# Pairing strands with a Pseudomonas DUF1652 protein

The starting design is an 83-residue minibinder that lays its fifth strand alongside a strand of its target, a DUF1652 domain-containing protein from Pseudomonas, and rests its second helix on the neighbouring surface.

Target sequence: MTHFTRGEIEALLQHNHPGFRFNCCRQLDGCYAISLRHPSQGRAPTTVVGISGEELCTAEQVESLGQELIRTYAAA

Starting binder: SFRFGPNISVTIRDGVLEIRSGNMPARFSGDRRRHIIHGASREELRIALEALRALREDPRVTSPRDRAVIDRAIQAYESLLAQ

Backbone model:
């Protein structure tokens, strides 16, 4: 269970990666979905769904996920 | 595999669900928690959700494992569209 709200998760990612645009929402099952896009590029966003709150308990975990998402986006 | 128009197909087999719609691939499986949805506009999400709901009601889909994966995908797409 994470102590961060979806807004706090979004803000942490956004602060550390100002060139990207992150959107975080809470899924109906209580997991999180995080979308990533680059506002100056015409590419559609990449979304990872099914993220457990247990994976988002610390700022380090949130940042680690952010770097994974950027890597996934770049590889697409 | 099931077709839901000229640009979308959905395949379910042995707990692995694939959604193919032009440049919007997604894959769901029962042995993974996280799933990736590439390049989805809101219209593409809506079309995929309609296809998943139709698949969920297809009488050929009888496996509880397959049904659970389809249900998980439906929930993910519903959550994304609710934003």
């Amino acid at each position: 269970m994470t102590h961060f709200t979806r807004g706090e998760i979004e803000a942490l990612l956004q602060h550390n990666h100002p060139g990207f645009r992150f959107n975080c929402c809470r899924q109906l099952d209580g997991c999180y979905a995080i979308s990533l896009r680059h506002p100056s590029q015409g590419r559609a966003p990449t979304t990872v769904v099914g993220i457990s709150g247990e994976e988002l308990c610390t700022a380090e975990q949130v940042e680690s996920l952010g770097q994974e998402l950027i890597r996934t986006y770049a590889a697409a | 595999s099931f077709r839901f128009g000229p640009n979308i197909s959905v395949t379910i087999r042995d707990g692995v669900l694939e959604i193919r719609s032009g440049n919007m691939p997604a894959r769901f499986s029962g042995d993974r928690r996280r799933h990736i949805i590439h390049g989805a506009s809101r219209e593409e999400l809506r079309i995929a959700l309609e296809a998943l709901r139709a698949l969920r009601e297809d009488p050929r889909v009888t496996s509880p494992r397959d049904r659970a994966v389809i249900d998980r995908a439906i929930q993910a797409y519903e959550s994304l569209l609710a934003q």

Binder His35, Ile37 and Gly39 form backbone hydrogen bonds with target Val49, Thr47 and Pro45, respectively. Just before this strand, binder Arg34 makes salt bridges with target Glu55 and Glu68, while the helix covers target Cys25, Gln27, Leu28, Asp29, Thr47 and Val49.

All structures and outcomes here are computed predictions, with no experiment to confirm them. Each variant is made from, and compared with, the best design so far, called the current lead.

## The paired strand and the helix beside it

Binder His35 pairs with the backbone of target Val49, while Asp58, in a binder loop, has no lasting contact. Do H35L and D58S favour predicted binding or disfavour it?

They disfavour it and are dropped. Leu35 keeps the backbone bond and binder His38 gains contact with target Thr46, but binder Phe28 leaves target Val49 and binder Gln75 leaves target Asp29. This suggests a shifted fit, though neither replacement can be singled out.

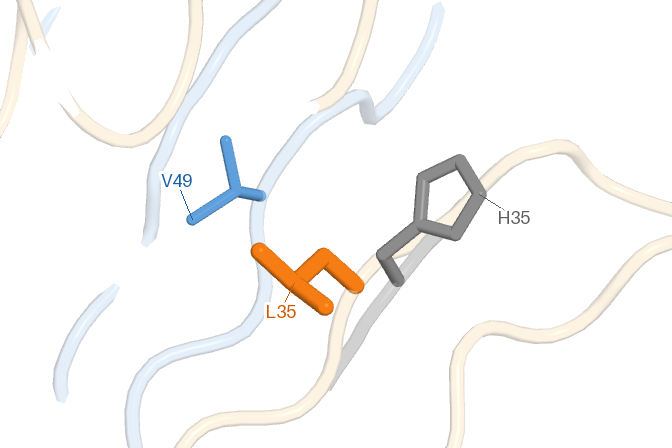
H35L beside target Val49, with the old side chain in gray, the new one in orange and the target in blue. In every panel, a dashed line is a polar contact in that particular model; the text counts only contacts that most of the models share.

On the binder's second helix, Ala76 sits against target Val49 and Glu78 grazes target Leu28. In the model, do A76R and E78R tighten or loosen the complex?

They loosen it greatly, leaving no reliable placement for the binder. A long, charged arginine may not fit where alanine meets a nonpolar surface, although the charge reversal at 78 could also contribute.

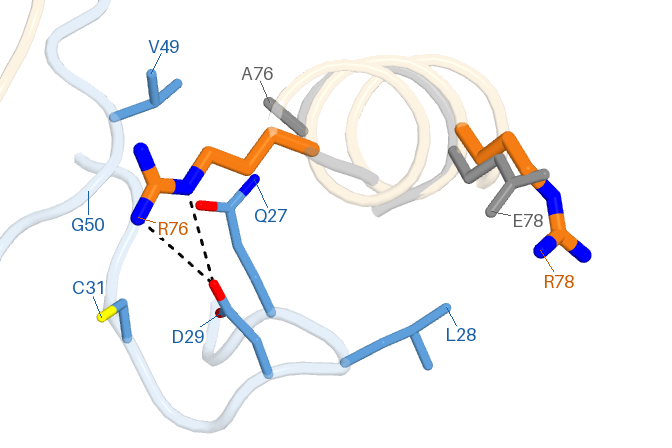
A76R and E78R near target Gln27, Leu28, Asp29 and Val49.

Ile36, on the binder's paired strand, leans on target Thr72. What is your call on I36V: keep, cut or indifferent?

Keep it: predicted binding improves, and this variant becomes the current lead. Val36 still touches target Thr72. Valine retains the branched shape that suits a strand and, being one carbon smaller, may settle more easily against the target.

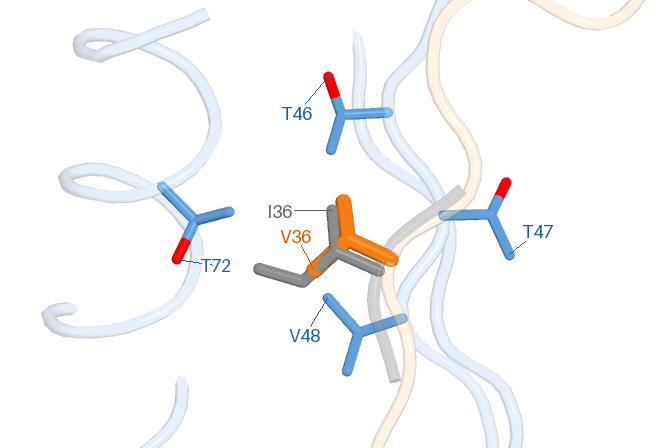
I36V among target Thr46, Thr47, Val48 and Thr72.

In the current lead, binder loop residue Arg33 touches target Ser52. On the helix, Ser79 rests on target Gln27 and hydrogen bonds to the backbone of target Leu28. Is the target expected to be bound less tightly after R33L and S79F?

Yes, far less tightly, and the binder's position becomes uncertain. Phenylalanine lacks serine's hydroxyl and needs much more room, while leucine removes a positive charge near acidic target residues. Either could be responsible.

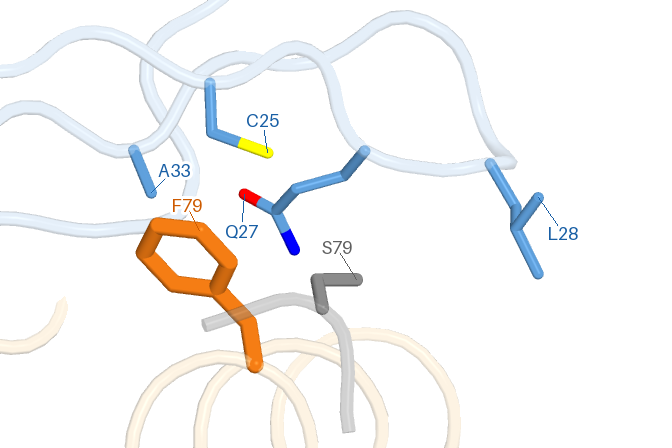
S79F with target Cys25, Gln27, Leu28 and Ala33.

On the same helix, Gln75 hydrogen bonds to target Gln27 and touches Leu28 and Asp29 beside it, while binder Ala76 meets target Val49. Would you estimate that Q75V with A76G improves, impairs or maintains binding?

It is predicted to improve binding, and both replacements join the current lead. Val75 touches only target Asp29, and Gly76 just brushes target Gln27 and Val49. Elsewhere, binder His35 now presses on target Val49, binder His38 meets target Thr46, and binder Arg72 hydrogen bonds to the backbone of target Gly50, though binder Arg34 loses contact with target Ile51. The smaller side chains may together let the rest of the interface seat better.

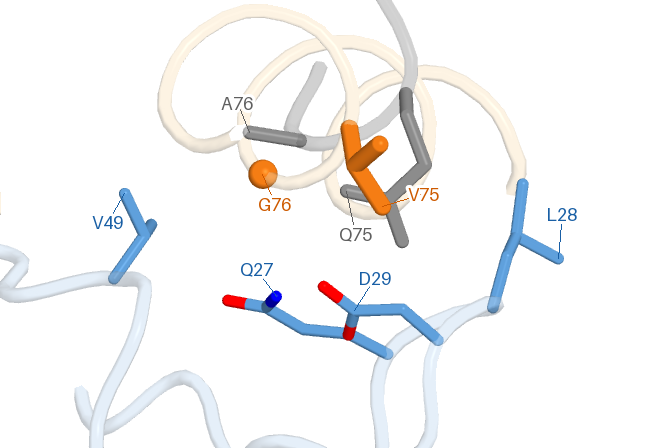
Q75V and A76G facing target Gln27, Leu28, Asp29 and Val49.

## The periphery and the strand at target Val49

Neither Ser1, at the binder's tip, nor Ala54, in its first helix, holds a contact with the target. Where does the variant with S1G and A54R land relative to the current lead?

It lands above it in predicted binding and takes its place. Neither new residue engages the target, and the hydrogen bond from binder Arg72 to target Gly50 disappears. The contacts do not explain this gain.

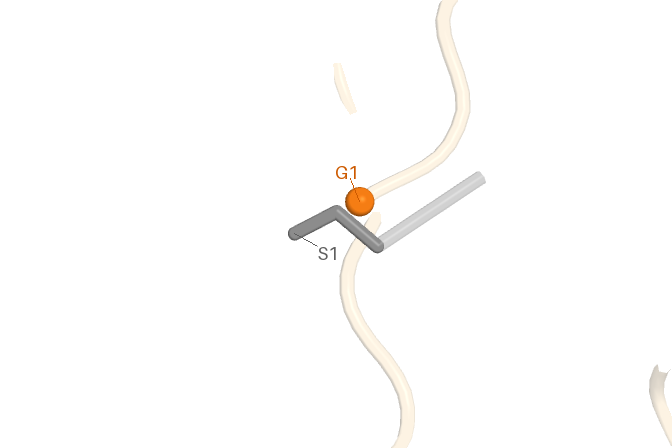
S1G, with no target residue near enough to draw.

Binder His35 now both pairs with target Val49 and presses against it, whereas Ala68, in the binder's second helix, has no regular target partner. Do H35L and A68D favour binding in the model or disfavour it?

They strongly disfavour it. Leu35 preserves the contacts with target Val49 and Asp68 finds no partner, but a salt bridge that the current lead makes between binder Arg33 and target Glu68 is lost. The damage may therefore lie partly in the neighbouring loop.

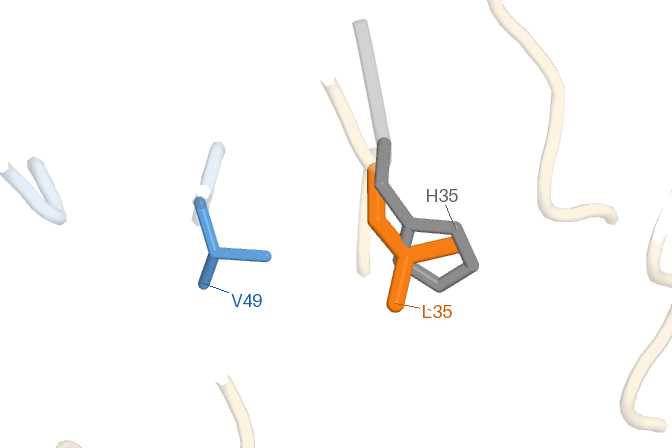
H35L next to target Val49.

Along the binder strand from His35 and its partner, target Val49, Ile37 bonds to the backbone of target Thr47. Do H35Y and I37F tighten or loosen the modelled complex?

They loosen it severely, and no trustworthy arrangement emerges. Alternate residues of a strand point the same way, so these larger rings may crowd one face and disturb the pairing.

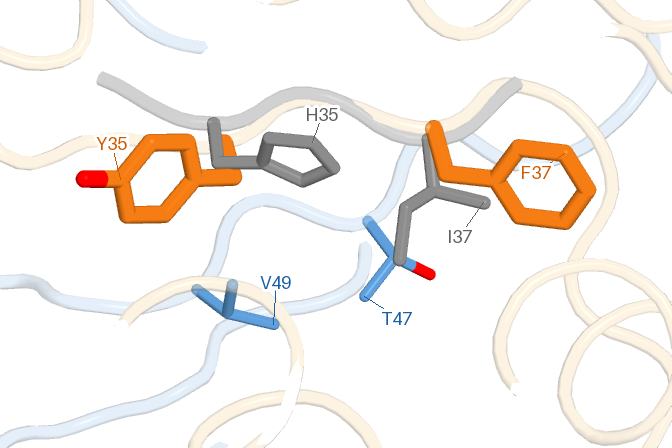
H35Y and I37F opposite target Thr47 and Val49.

Ser21, in the binder's third strand, makes no stable target contact, while His35 lies against target Val49. Would you keep S21A with H35L, cut it or be indifferent?

Cut it, because predicted binding worsens sharply. Ala21 remains uninvolved and Leu35 holds on to target Val49, yet binder Arg33 again loses its bridge to target Glu68. The repetition casts suspicion on the shared replacement.

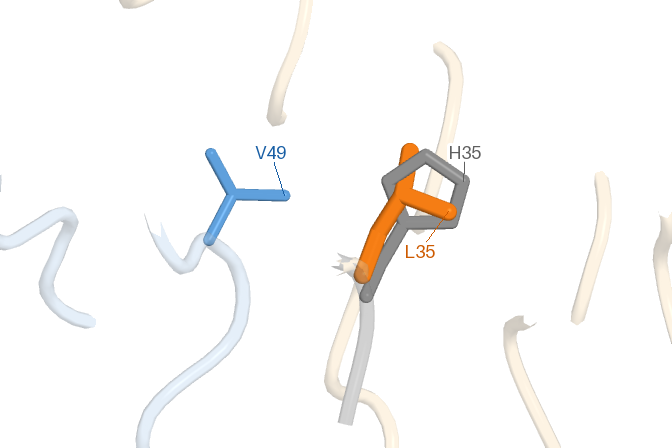
H35L and the adjacent target Val49.

Binder loop residue Asn23 also lacks a steady partner. Will the target be held less tightly when N23V accompanies H35L, opposite target Val49?

Yes, much less tightly, according to the prediction. Val23 adds no contact, Leu35 stays paired, and the same salt bridge goes missing, which again points toward position 35.

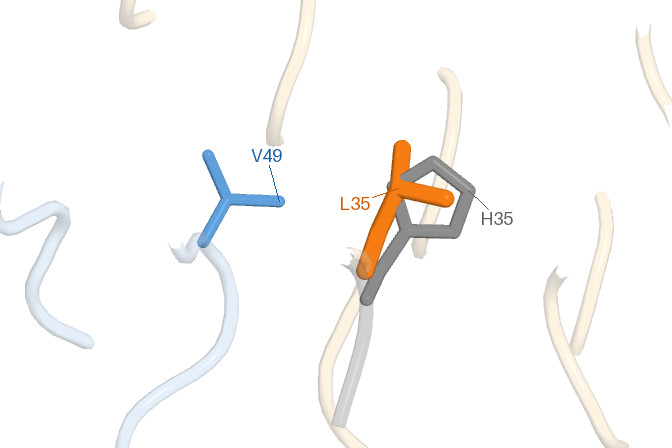
H35L alongside target Val49.

Thr11, in the binder's second strand, has no persistent contact either. Is T11A, combined with H35L at the contact with target Val49, likely to improve, impair or maintain binding?

It is expected to impair binding greatly. Ala11 gains nothing, Leu35 retains its contacts, and binder Arg33 once more lets go of target Glu68. The companion replacement seems to matter little.

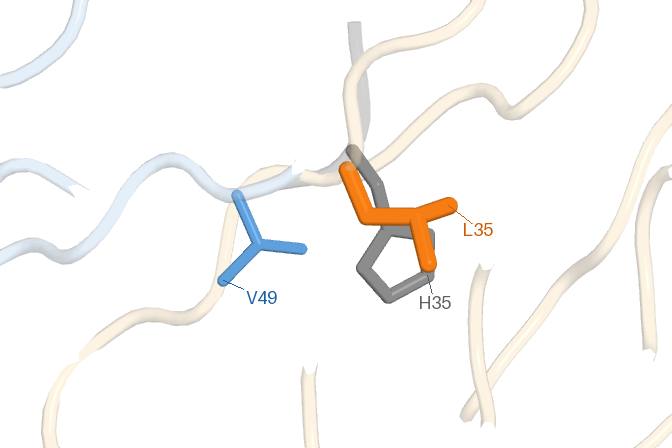
H35L shown with target Val49.

## The arginine loop and the length of the strand

Binder Arg34 bridges to target Glu55 and Glu68, and binder Ile37 pairs with target Thr47. Where does a variant carrying R34S and I37T stand against the current lead?

It falls far below in the prediction, with no dependable binding position. Serine has neither the charge nor the reach to bridge the glutamates, and threonine makes the strand less hydrophobic. Their effects cannot be separated here.

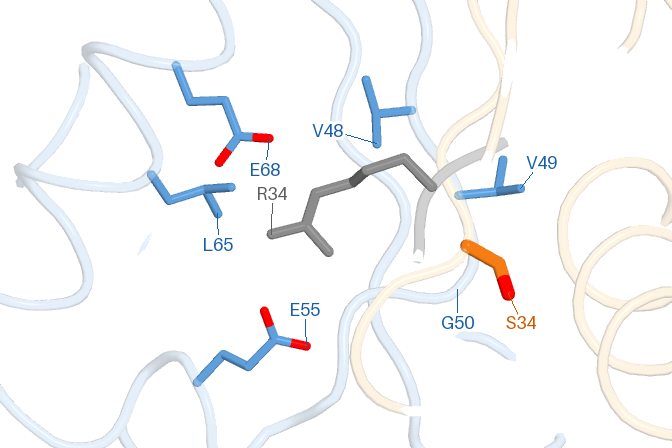
R34S near target Val48, Glu55, Leu65 and Glu68.

At opposite ends of the binder strand, Arg33 forms its salt bridge with target Glu68 and Gly39 bonds to the backbone of target Pro45. Do R33H and G39I favour or disfavour computed binding?

They disfavour it heavily. His33 only skims target Val49 and Gly50, and Ile39 has no lasting contact, although binder Ile37 gains one with target Val49. Histidine is shorter than arginine and mostly neutral, and isoleucine restricts the backbone far more than glycine, so both ends may suffer.

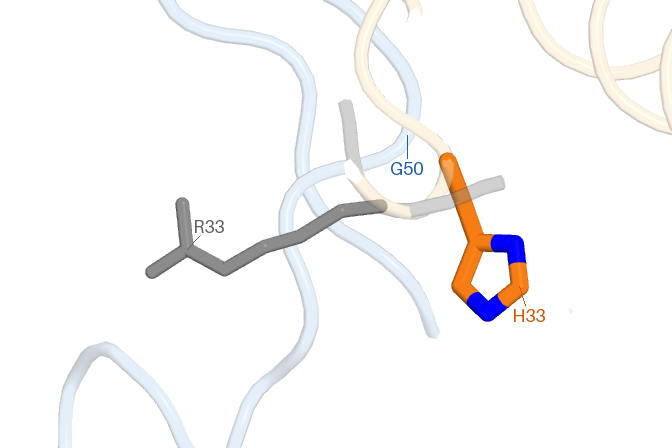
R33H near target Gly50, with the old binder laid onto the new pose.

Return to binder His35, paired with and resting on target Val49. Does H35L alone tighten or loosen the complex in the model?

It loosens it greatly, so this replacement needs no companion to do harm. Leu35 keeps the local contacts, but the bridge from binder Arg33 to target Glu68 is lost. Histidine's flat, polar ring may help position the loop in a way leucine cannot.

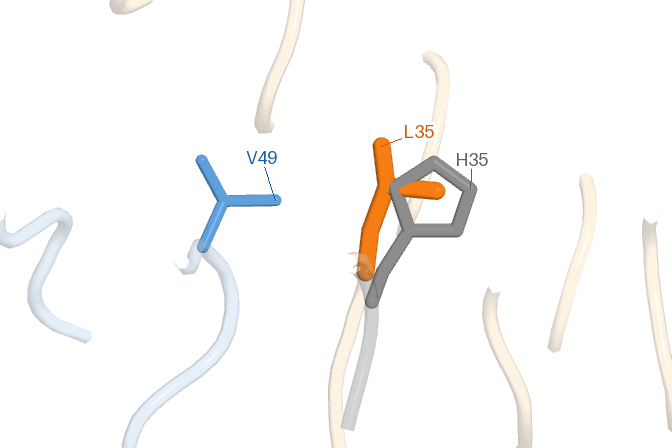
H35L across from target Val49.

Arg27, in the binder's fourth strand, makes glancing contact with target Ala76, while binder Arg34 engages target Glu55 and Glu68. What is your call on R27L with R34K: keep, cut or indifferent?

Cut it: predicted binding is far worse, and the binder cannot be placed with confidence. Lysine keeps the charge but lacks arginine's broad hydrogen-bonding tip, which may be needed to span the glutamates. R27L could also be at fault.

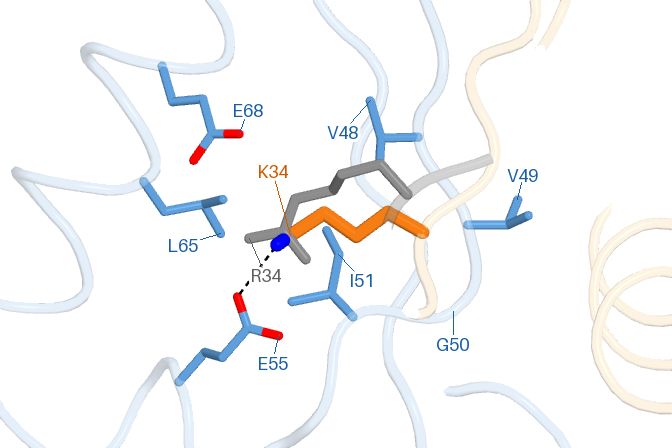
R34K among target Val48, Ile51, Glu55, Leu65 and Glu68.

On the binder strand, His38 hydrogen bonds to target Thr46 and lies against both it and target Ala76. On the binder helix, Gly76 lightly touches target Gln27 and Val49. Will the target be bound less tightly after H38I and G76M?

Yes, far less tightly in the model, which finds no convincing complex. Isoleucine cannot supply histidine's side-chain hydrogen bond. Methionine, like arginine earlier, may be too bulky for position 76, though neither is tested alone.

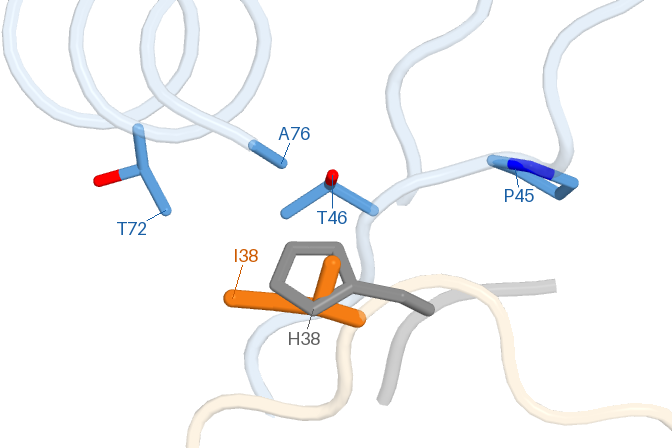
H38I with target Pro45, Thr46, Thr72 and Ala76.

Binder Val36 nestles against target Val48 and Thr72, on the same strand face where His38 meets target Thr46 and Ala76. Do you expect V36L with H38L to improve, impair or maintain binding?

The pair is predicted to impair it greatly. Leu36 keeps only target Thr72, and Leu38 touches only target Thr46, without the hydrogen bond. Binder Ile37 gains packing against target Thr47, but binder Arg33 loses its salt bridge. Shape and polarity seem to matter more on this face than added hydrophobicity.

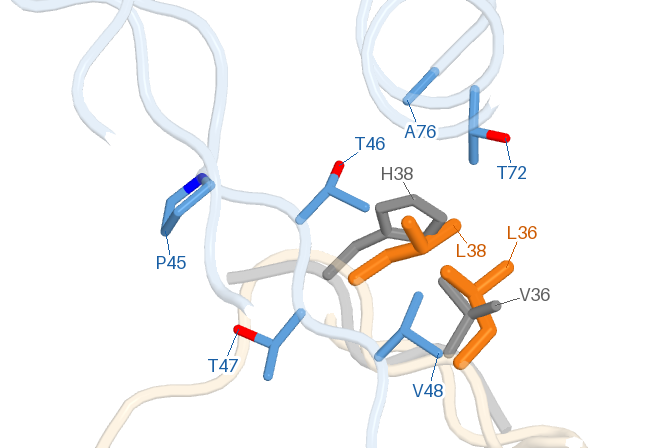
V36L and H38L facing target Thr46, Val48, Thr72 and Ala76.

Binder Arg33 offers a positive charge to target Glu68, and R33E reverses that charge. Where does this variant land relative to the current lead?

It lands below it in predicted binding. Glu33 merely grazes target Gly50, and the acidic patch probably repels it. The drop is smaller than with H35L alone, suggesting that the lost bridge explains only part of that replacement's cost.

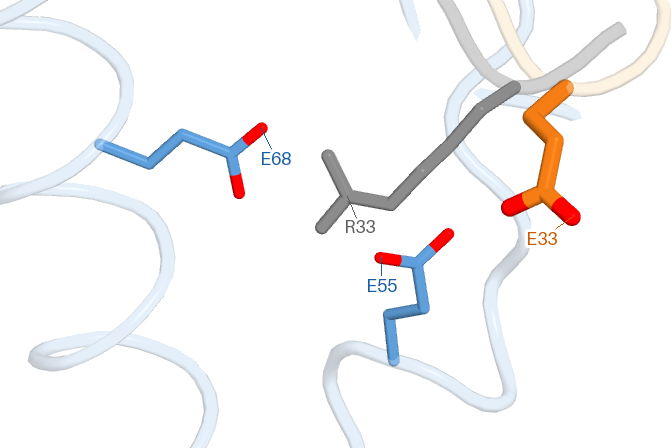
R33E near target Glu55 and Glu68.

## The whole interface

The best design overall carries S1G, I36V, A54R, Q75V and A76G. Its predicted binding is far better than the starting design's, and its interface is modelled with confidence.

Final binder: GFRFGPNISVTIRDGVLEIRSGNMPARFSGDRRRHVIHGASREELRIALEALRRLREDPRVTSPRDRAVIDRAIVGYESLLAQ

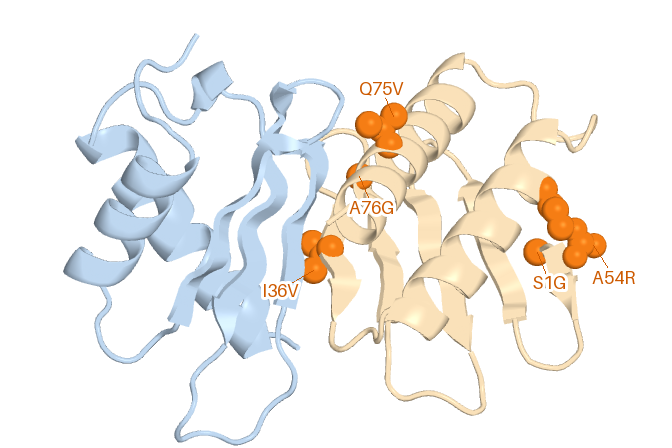
The final complex, with the target in pale blue, the binder in pale orange and the side chains that differ from the start as orange spheres.

The predictions favour a binder that pairs its backbone at positions 35, 37 and 39 with target Val49, Thr47 and Pro45. Single replacements support histidine over leucine at 35, valine over isoleucine at 36, and arginine over glutamate at 33. Combined replacements suggest, less firmly, keeping Arg34 for target Glu55 and Glu68, a hydrogen-bonding His38 for target Thr46, and Ile37 and a flexible Gly39 along the pairing.

On the binder helix, they favour compact residues: Val75 with Gly76, and Ser79 with its hydrogen bond to the backbone of target Leu28. Binder Arg72, Leu80 and Gln83 complete the contact surface but are untested. The changes to avoid, as far as these predictions go, are bulky side chains at 76 or 79, large rings together at 35 and 37, leucines in place of the strand's histidines, and the loss of either arginine facing the target's acidic patch.